Biochemist: What is the target, and where does the binder sit?

Structural biologist: It is a bacterial protein containing a DUF4402 domain. The site spans strands and neighbouring loops, with many threonines, small hydrophobic residues and a few aspartates.

Biochemist: The target sequence is: MGSVIIALIQGGPASGVDLSIIETVALDFGAIIDDDGVVVLGLADAITADPAGIHVGGAVFTGQYTISGDPFAAFSLSIVGSTAAGLTIDTFTTSEGVPPLLSVALNGGGELDLRLGATLTIDSGVAAPGLDQLLSYVITIDYN

The starting binder, a nanobody, is: EVQLVESGGGLVQAGGSLRLSCVASGINVRNSVLAWYRQPPGNERDWVATIATTFTFYADSVKGRFTVSRDNAKNTLYLQMNSLEPEDTATYYCWDLQLDIWGQGTLVTVSS

In silico complex, binder last:
Amino acid sequence: MGSVIIALIQGGPASGVDLSIIETVALDFGAIIDDDGVVVLGLADAITADPAGIHVGGAVFTGQYTISGDPFAAFSLSIVGSTAAGLTIDTFTTSEGVPPLLSVALNGGGELDLRLGATLTIDSGVAAPGLDQLLSYVITIDYN
Amino acid sequence: EVQLVESGGGLVQAGGSLRLSCVASGINVRNSVLAWYRQPPGNERDWVATIATTFTFYADSVKGRFTVSRDNAKNTLYLQMNSLEPEDTATYYCWDLQLDIWGQGTLVTVSS
Repeated sequence: MGSVIIALIQGGPASGVDLSIIETVALDFGAIIDDDGVVVLGLADAITADPAGIHVGGAVFTGQYTISGDPFAAFSLSIVGSTAAGLTIDTFTTSEGVPPLLSVALNGGGELDLRLGATLTIDSGVAAPGLDQLLSYVITIDYN
Repeated sequence: EVQLVESGGGLVQAGGSLRLSCVASGINVRNSVLAWYRQPPGNERDWVATIATTFTFYADSVKGRFTVSRDNAKNTLYLQMNSLEPEDTATYYCWDLQLDIWGQGTLVTVSS
């Protein structure tokens, strides 16, 4: 399972460096069989929950992002998942806490490295097995 | 701090019903992915059911007999168990899959 991020970045205040986000590692659940269940990807490149036993292998990657802007500036972060073709990605976790995050600070260099985990739900009656599946979600960040 | 507390276990006759509760604090059950597991005496924990945001899934052994539901106002996850069999005897646990937080469990004993 591969992932696609669509970041919606609101225009920042006119008084500084615009807030930006770059994906440095795409979130990837590895190989999932076409069977009903839930799989949780944690913050350390590992599946942390697979009650129905549908994760079968492949490399697993926690999503990683670099957020940049004004040094020490605070921003909010929210994430909206999606459902398509029998797959739902939602219920996200981050290295900064569970979204929505009301106030997260950039470091002295104006950066923050963010790790992203998520939950994948599979309804096998709809899912198309054997194809590369793209999962989309929207990360929204905005200066406080 | 996140805590999950199970209750409602007890002794019940085969064919009977029992409703288990899992009261959450520190999270909202509305937005959580939660599961029920059970551990029969002398055995490993077995998956029972998972409630996700879009779907609820059940192990084949409980399908049609057990129902998971949420009460968001009470921040509580329920497991309604009907048509209980002696094989359902176990300690039942709720689990937050996202945070990897377990409750302490509640014992269900089904007599024949």

How should I read the answers?

Structural biologist: Every structure and binding effect here is a computed estimate, and none is measured. Numbering runs sequentially along each chain, without an antibody scheme. Each round makes a substitution in the binder and compares it with the parent, the best design so far.

Biochemist: Take Ala52→Tyr, in CDR2, where the alanine rests against target Thr121. Which way does binding move?

Structural biologist: Downward, by the prediction. The variant has no reliable placement on the target. Presumably a phenol ring is too large for a space that suits a methyl group.

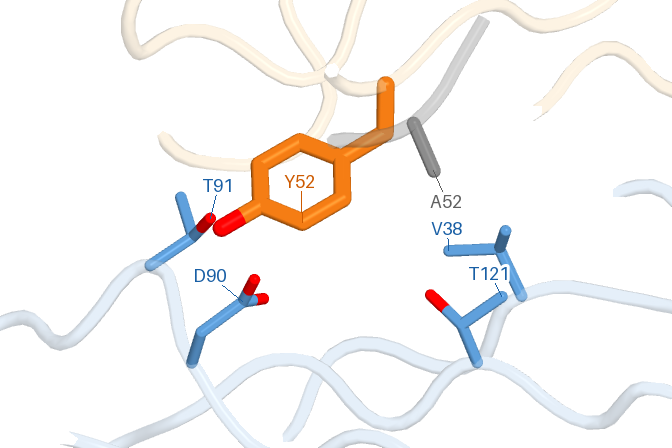
Ala52→Tyr overlaid on the parent's pose near target Val38, Asp90, Thr91 and Thr121, with the old side chain gray, the new one orange and target residues blue. In every panel, a dashed line is a polar contact in that particular model; only those that persist from model to model count as bonds in the text.

Biochemist: Val33, in CDR1, lies against target Thr91 and Thr119. Is Val33→Arg a gain, a loss or neutral?

Structural biologist: A predicted loss, with no trustworthy pose. Valine can meet the threonines' methyl groups at close range, whereas a long, charged arginine probably fits poorly there.

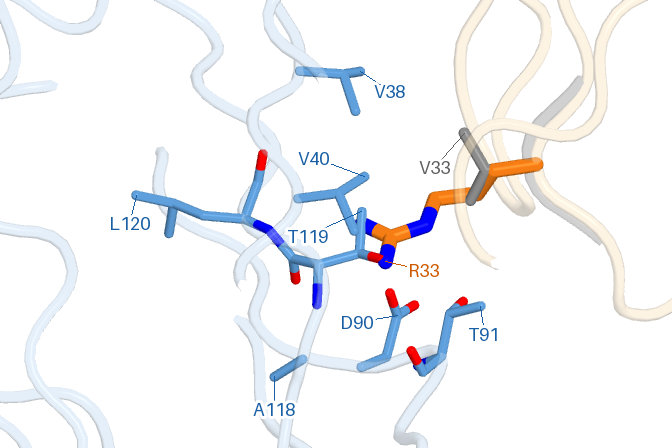
Val33→Arg overlaid on the parent's pose, with target residues including Asp90, Thr91 and Thr119.

Biochemist: Thr53, in CDR2, touches target Asp90 and hydrogen-bonds to it. Would Thr53→Arg compromise the hold?

Structural biologist: Likely so, and the modelled complex becomes uncertain. Arginine could pair with aspartate in principle, but the short hydroxyl-bearing side chain may be what matches the distance.

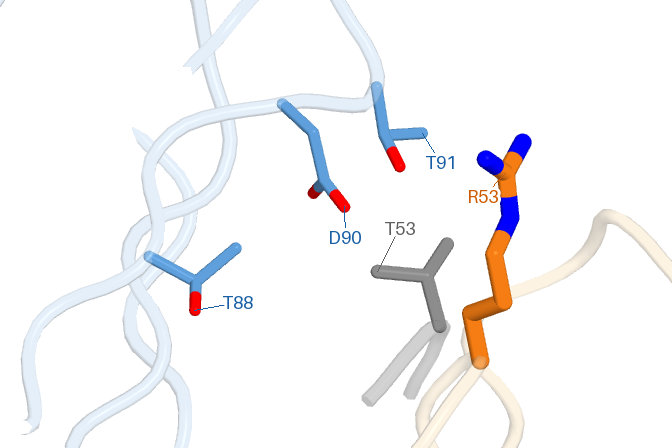
Thr53→Arg beside target Thr88, Asp90 and Thr91.

Biochemist: Back to the valine against target Thr91 and Thr119. What direction does Val33→Tyr take?

Structural biologist: Predicted binding deteriorates, and no clear docking emerges. Tyrosine is uncharged, so bulk may be the problem it shares with arginine.

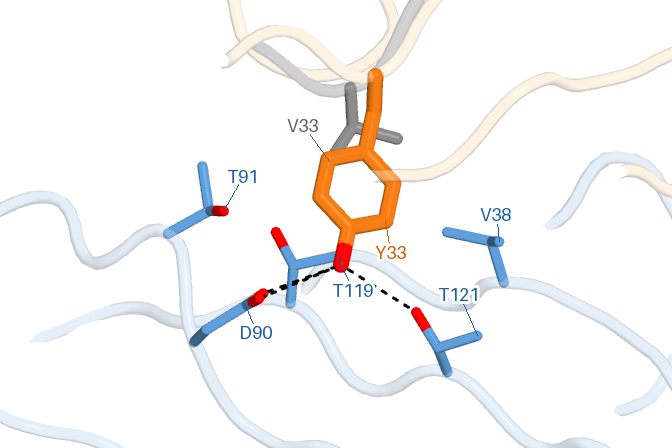
Val33→Tyr overlaid on the parent's pose near target Val38, Asp90, Thr91, Thr119 and Thr121.

Biochemist: How would you label Val33→Ala, facing those same threonines?

Structural biologist: As a computed loss, again without a dependable pose. Alanine probably leaves a gap. Since both larger and smaller residues fare worse, I infer that this spot favors valine's size and branched shape.

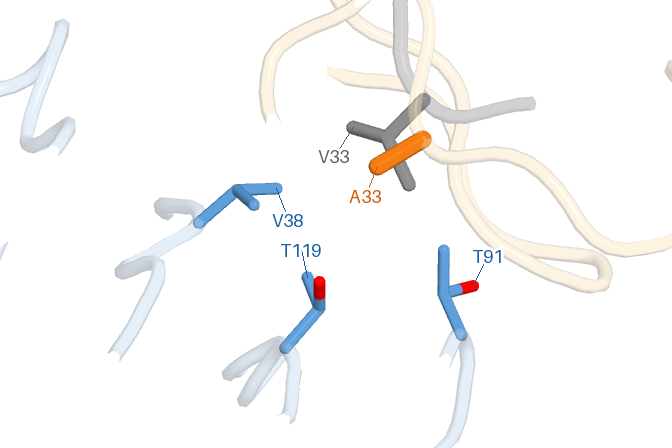
Val33→Ala with target Val38, Thr91 and Thr119.

Biochemist: Asn31, in CDR1, only grazes target Thr91. Would Asn31→Lys loosen the grip?

Structural biologist: The prediction says yes, and the binder's position becomes doubtful. So marginal a contact doesn't explain that result.

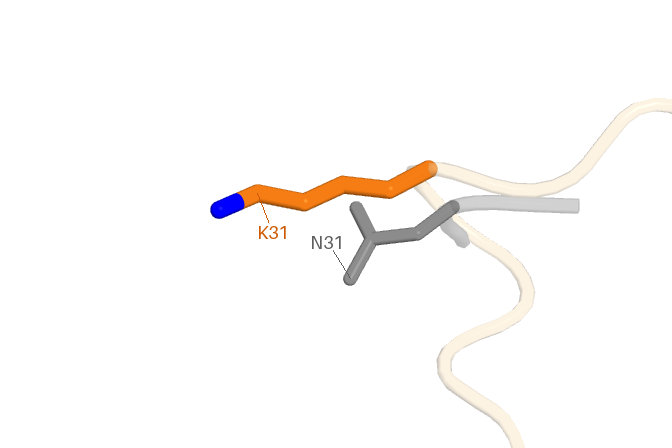
Asn31→Lys, with no target residue near enough to be drawn.

Biochemist: Leu97, in CDR3, nestles against target Val40, Ala49 and Pro51. Where does Leu97→Val send binding?

Structural biologist: Downward in the model, with no convincing arrangement of the chains. Those target residues form a hydrophobic patch, and valine, one carbon shorter, may not reach across it.

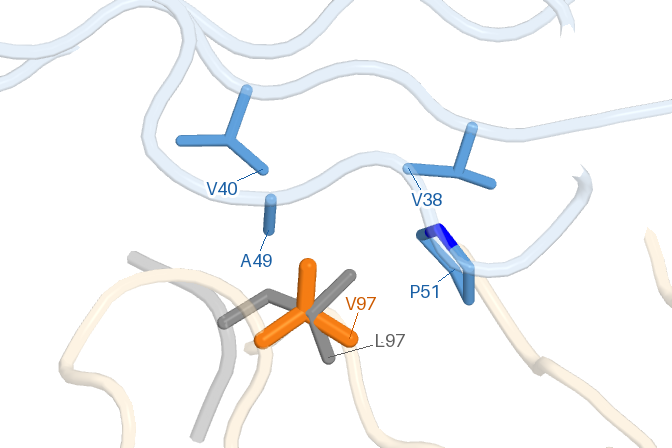
Leu97→Val near target Val38, Val40, Ala49 and Pro51.

Biochemist: Thr50, in CDR2, contacts target Val38. Gain, loss or neutral for Thr50→Met?

Structural biologist: An expected loss, with the pose unresolved. Methionine's chemistry should suit a valine neighbour, so its extra length is the likelier difficulty.

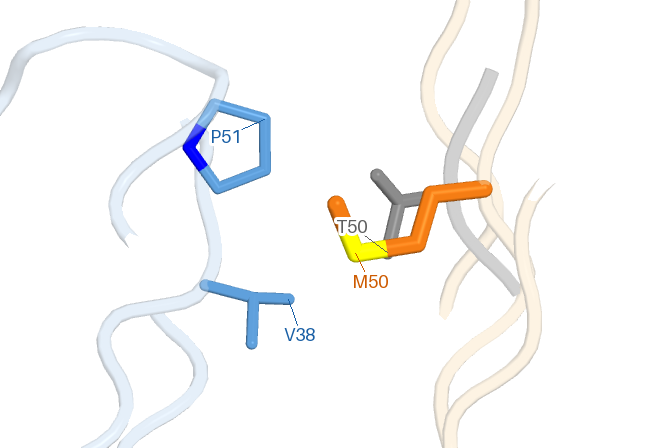
Thr50→Met beside target Val38 and Pro51.

Biochemist: Phe57, also in CDR2, spreads over target Asp36, Gly37, Val38 and Thr121. Does Phe57→His put the hold at risk?

Structural biologist: It likely does, by the prediction, and no firm placement emerges. Histidine keeps a ring but is more polar, which may be unwelcome beside target Val38.

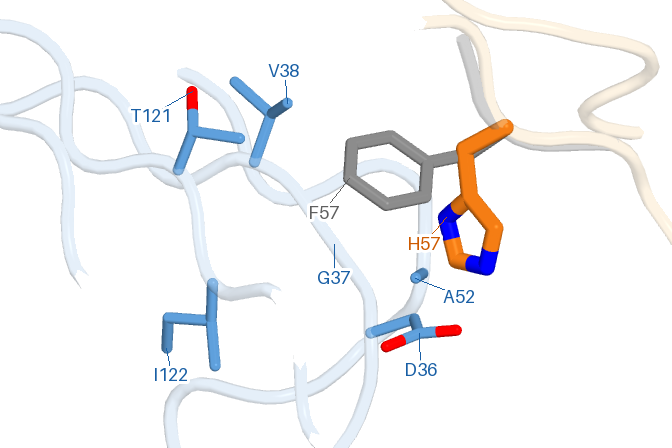
Phe57→His overlaid on the parent's pose, with target residues including Asp36, Gly37, Val38 and Thr121.

Biochemist: Nearby, Phe55 leans on target Thr121 and Asp123. Which direction for Phe55→Leu?

Structural biologist: Upward: predicted binding improves, and this variant becomes the parent. Leucine keeps both contacts, while binder Thr53 loses its packing against target Asp90. The contacts alone don't explain the improvement, though a smaller, nonaromatic side chain may settle more easily here.

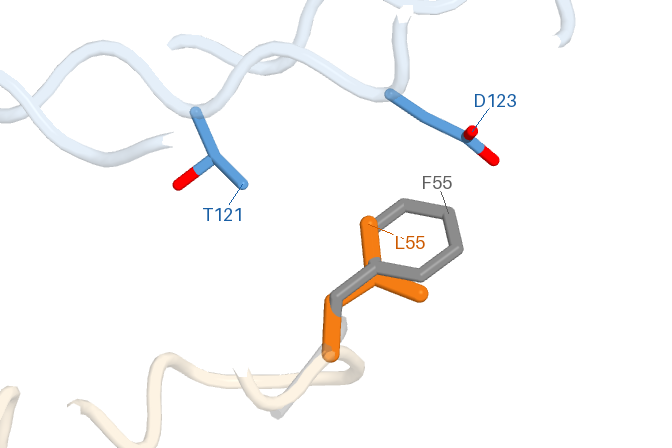
Phe55→Leu against target Thr121 and Asp123.

Biochemist: Return to Asn31 and its glancing contact with target Thr91. What label does Asn31→Ser get?

Structural biologist: Neutral, as modelled, so the parent stays. Serine makes the same faint contact. This peripheral position seems to accept a small polar residue, although it did not accept the long, charged lysine.

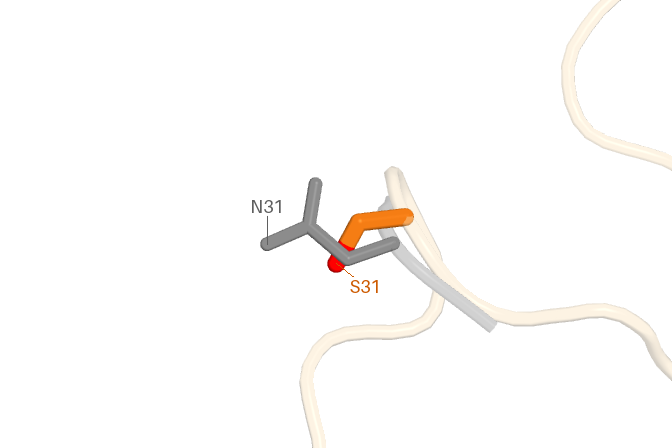
Asn31→Ser, with no target residue within drawing range.

Biochemist: Gln98, in CDR3, touches target Thr91 and Thr93, and in the starting design it also hydrogen-bonds to the backbone of target Phe92. Would Gln98→Pro undermine the hold?

Structural biologist: Unlikely; the hold is predicted to tighten greatly. This becomes the parent, carrying Phe55→Leu + Gln98→Pro. Proline touches only target Thr91, so added contact isn't the explanation. Its ring restricts the backbone, and I suspect that steadies CDR3 in a shape that fits the target.

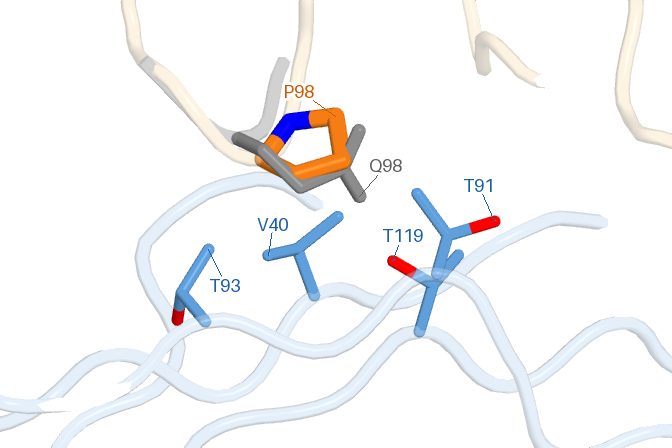
Gln98→Pro near target Val40, Thr91, Thr93 and Thr119.

Biochemist: In this parent, Phe57 still covers target Asp36, Gly37, Val38 and Thr121. How does binding shift with Phe57→Arg?

Structural biologist: Sharply downward in the prediction, with no credible pose. Target Asp36 might look like a charge partner, but the histidine and arginine results together suggest that polar side chains sit badly here.

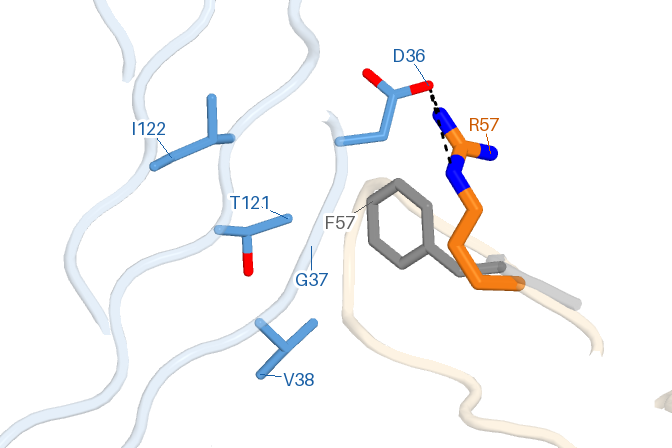
Phe57→Arg with target Asp36, Gly37, Val38, Thr121 and Ile122.

Biochemist: Leu99, in CDR3, just brushes target Thr93 and Val98. How do you class Leu99→Ile?

Structural biologist: As predicted to be neutral, and the parent is retained. Isoleucine skims the same residues. Exchanging similar hydrophobic side chains at the rim probably alters little.

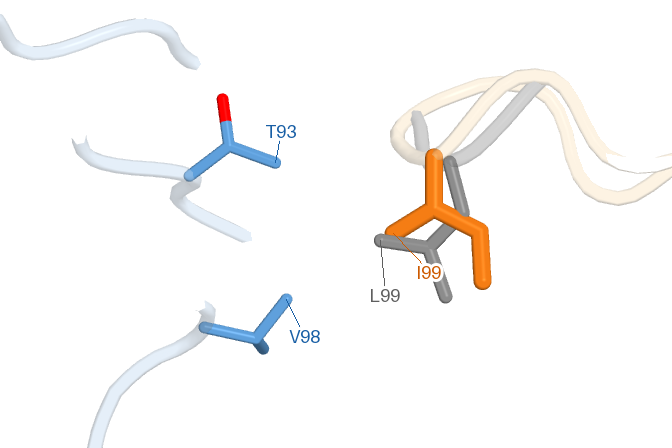
Leu99→Ile beside target Thr93 and Val98.

Biochemist: What about Phe57→Val, replacing the ring over target Asp36, Gly37, Val38 and Thr121? Would that weaken the hold?

Structural biologist: Unlikely; the modelled hold tightens, and the substitution is kept. Valine touches only target Asp36, but its neighbours gain. Binder Thr54 picks up packing and a hydrogen bond with target Thr88, and binder Leu55 now reaches target Asp36. A compact, nonpolar residue may let CDR2 seat better without bringing in the polarity of histidine or arginine.

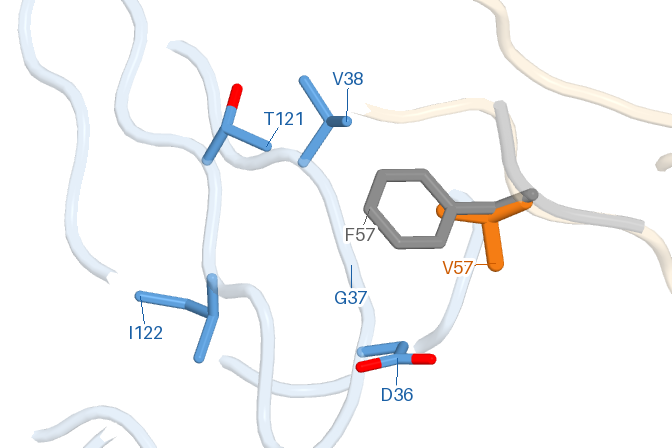
Phe57→Val with target Asp36, Gly37, Val38, Thr121 and Ile122.

Biochemist: Which design comes out best overall?

Structural biologist: The one with Phe55→Leu + Phe57→Val + Gln98→Pro. It is predicted to bind far better than the starting nanobody, and its interface is modelled with confidence.

Its sequence is: EVQLVESGGGLVQAGGSLRLSCVASGINVRNSVLAWYRQPPGNERDWVATIATTLTVYADSVKGRFTVSRDNAKNTLYLQMNSLEPEDTATYYCWDLPLDIWGQGTLVTVSS

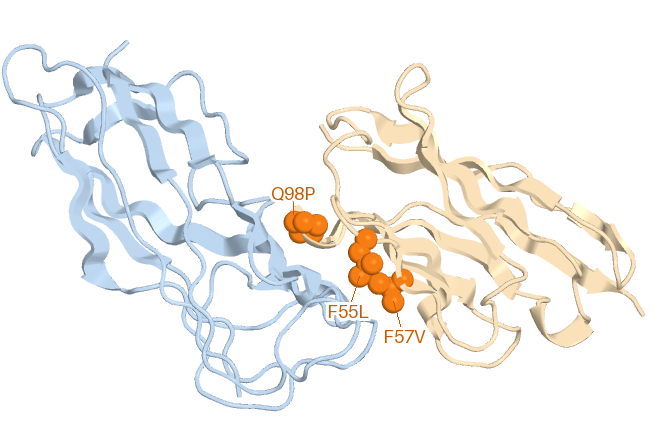
The whole final complex, with the target pale blue, the binder pale orange and the side chains that differ from the start as orange spheres.

Biochemist: So what does this target want from a binder?

Structural biologist: The predictions favor close-fitting, mostly compact side chains. Binder Val33 suits target Thr91 and Thr119, and binder Thr50 suits target Val38. Binder Leu97 supplies the hydrophobic reach for target Val40, Ala49 and Pro51. Beside it, binder Trp47 meets target Pro51 and Ala52, and binder Trp95 meets target Ala49, though neither tryptophan is varied in these rounds.

The polar anchors are the binder's Thr53 and Thr54, hydrogen-bonded to target Asp90 and Thr88 respectively. At binder positions 55 and 57, near target Asp36, leucine and valine are preferred to phenylalanine. Proline at binder position 98, against target Thr91, gives the largest predicted improvement. Binder positions 31 and 99 tolerate conservative substitutions without benefit.

The predictions argue against bulky or long replacements at binder positions 33, 50, 52 and 53, against shrinking 33 or 97, and against histidine at 57. Every arginine or lysine tried fares worse, even near a target aspartate. Throughout, fit appears to matter more than how many target residues one side chain touches.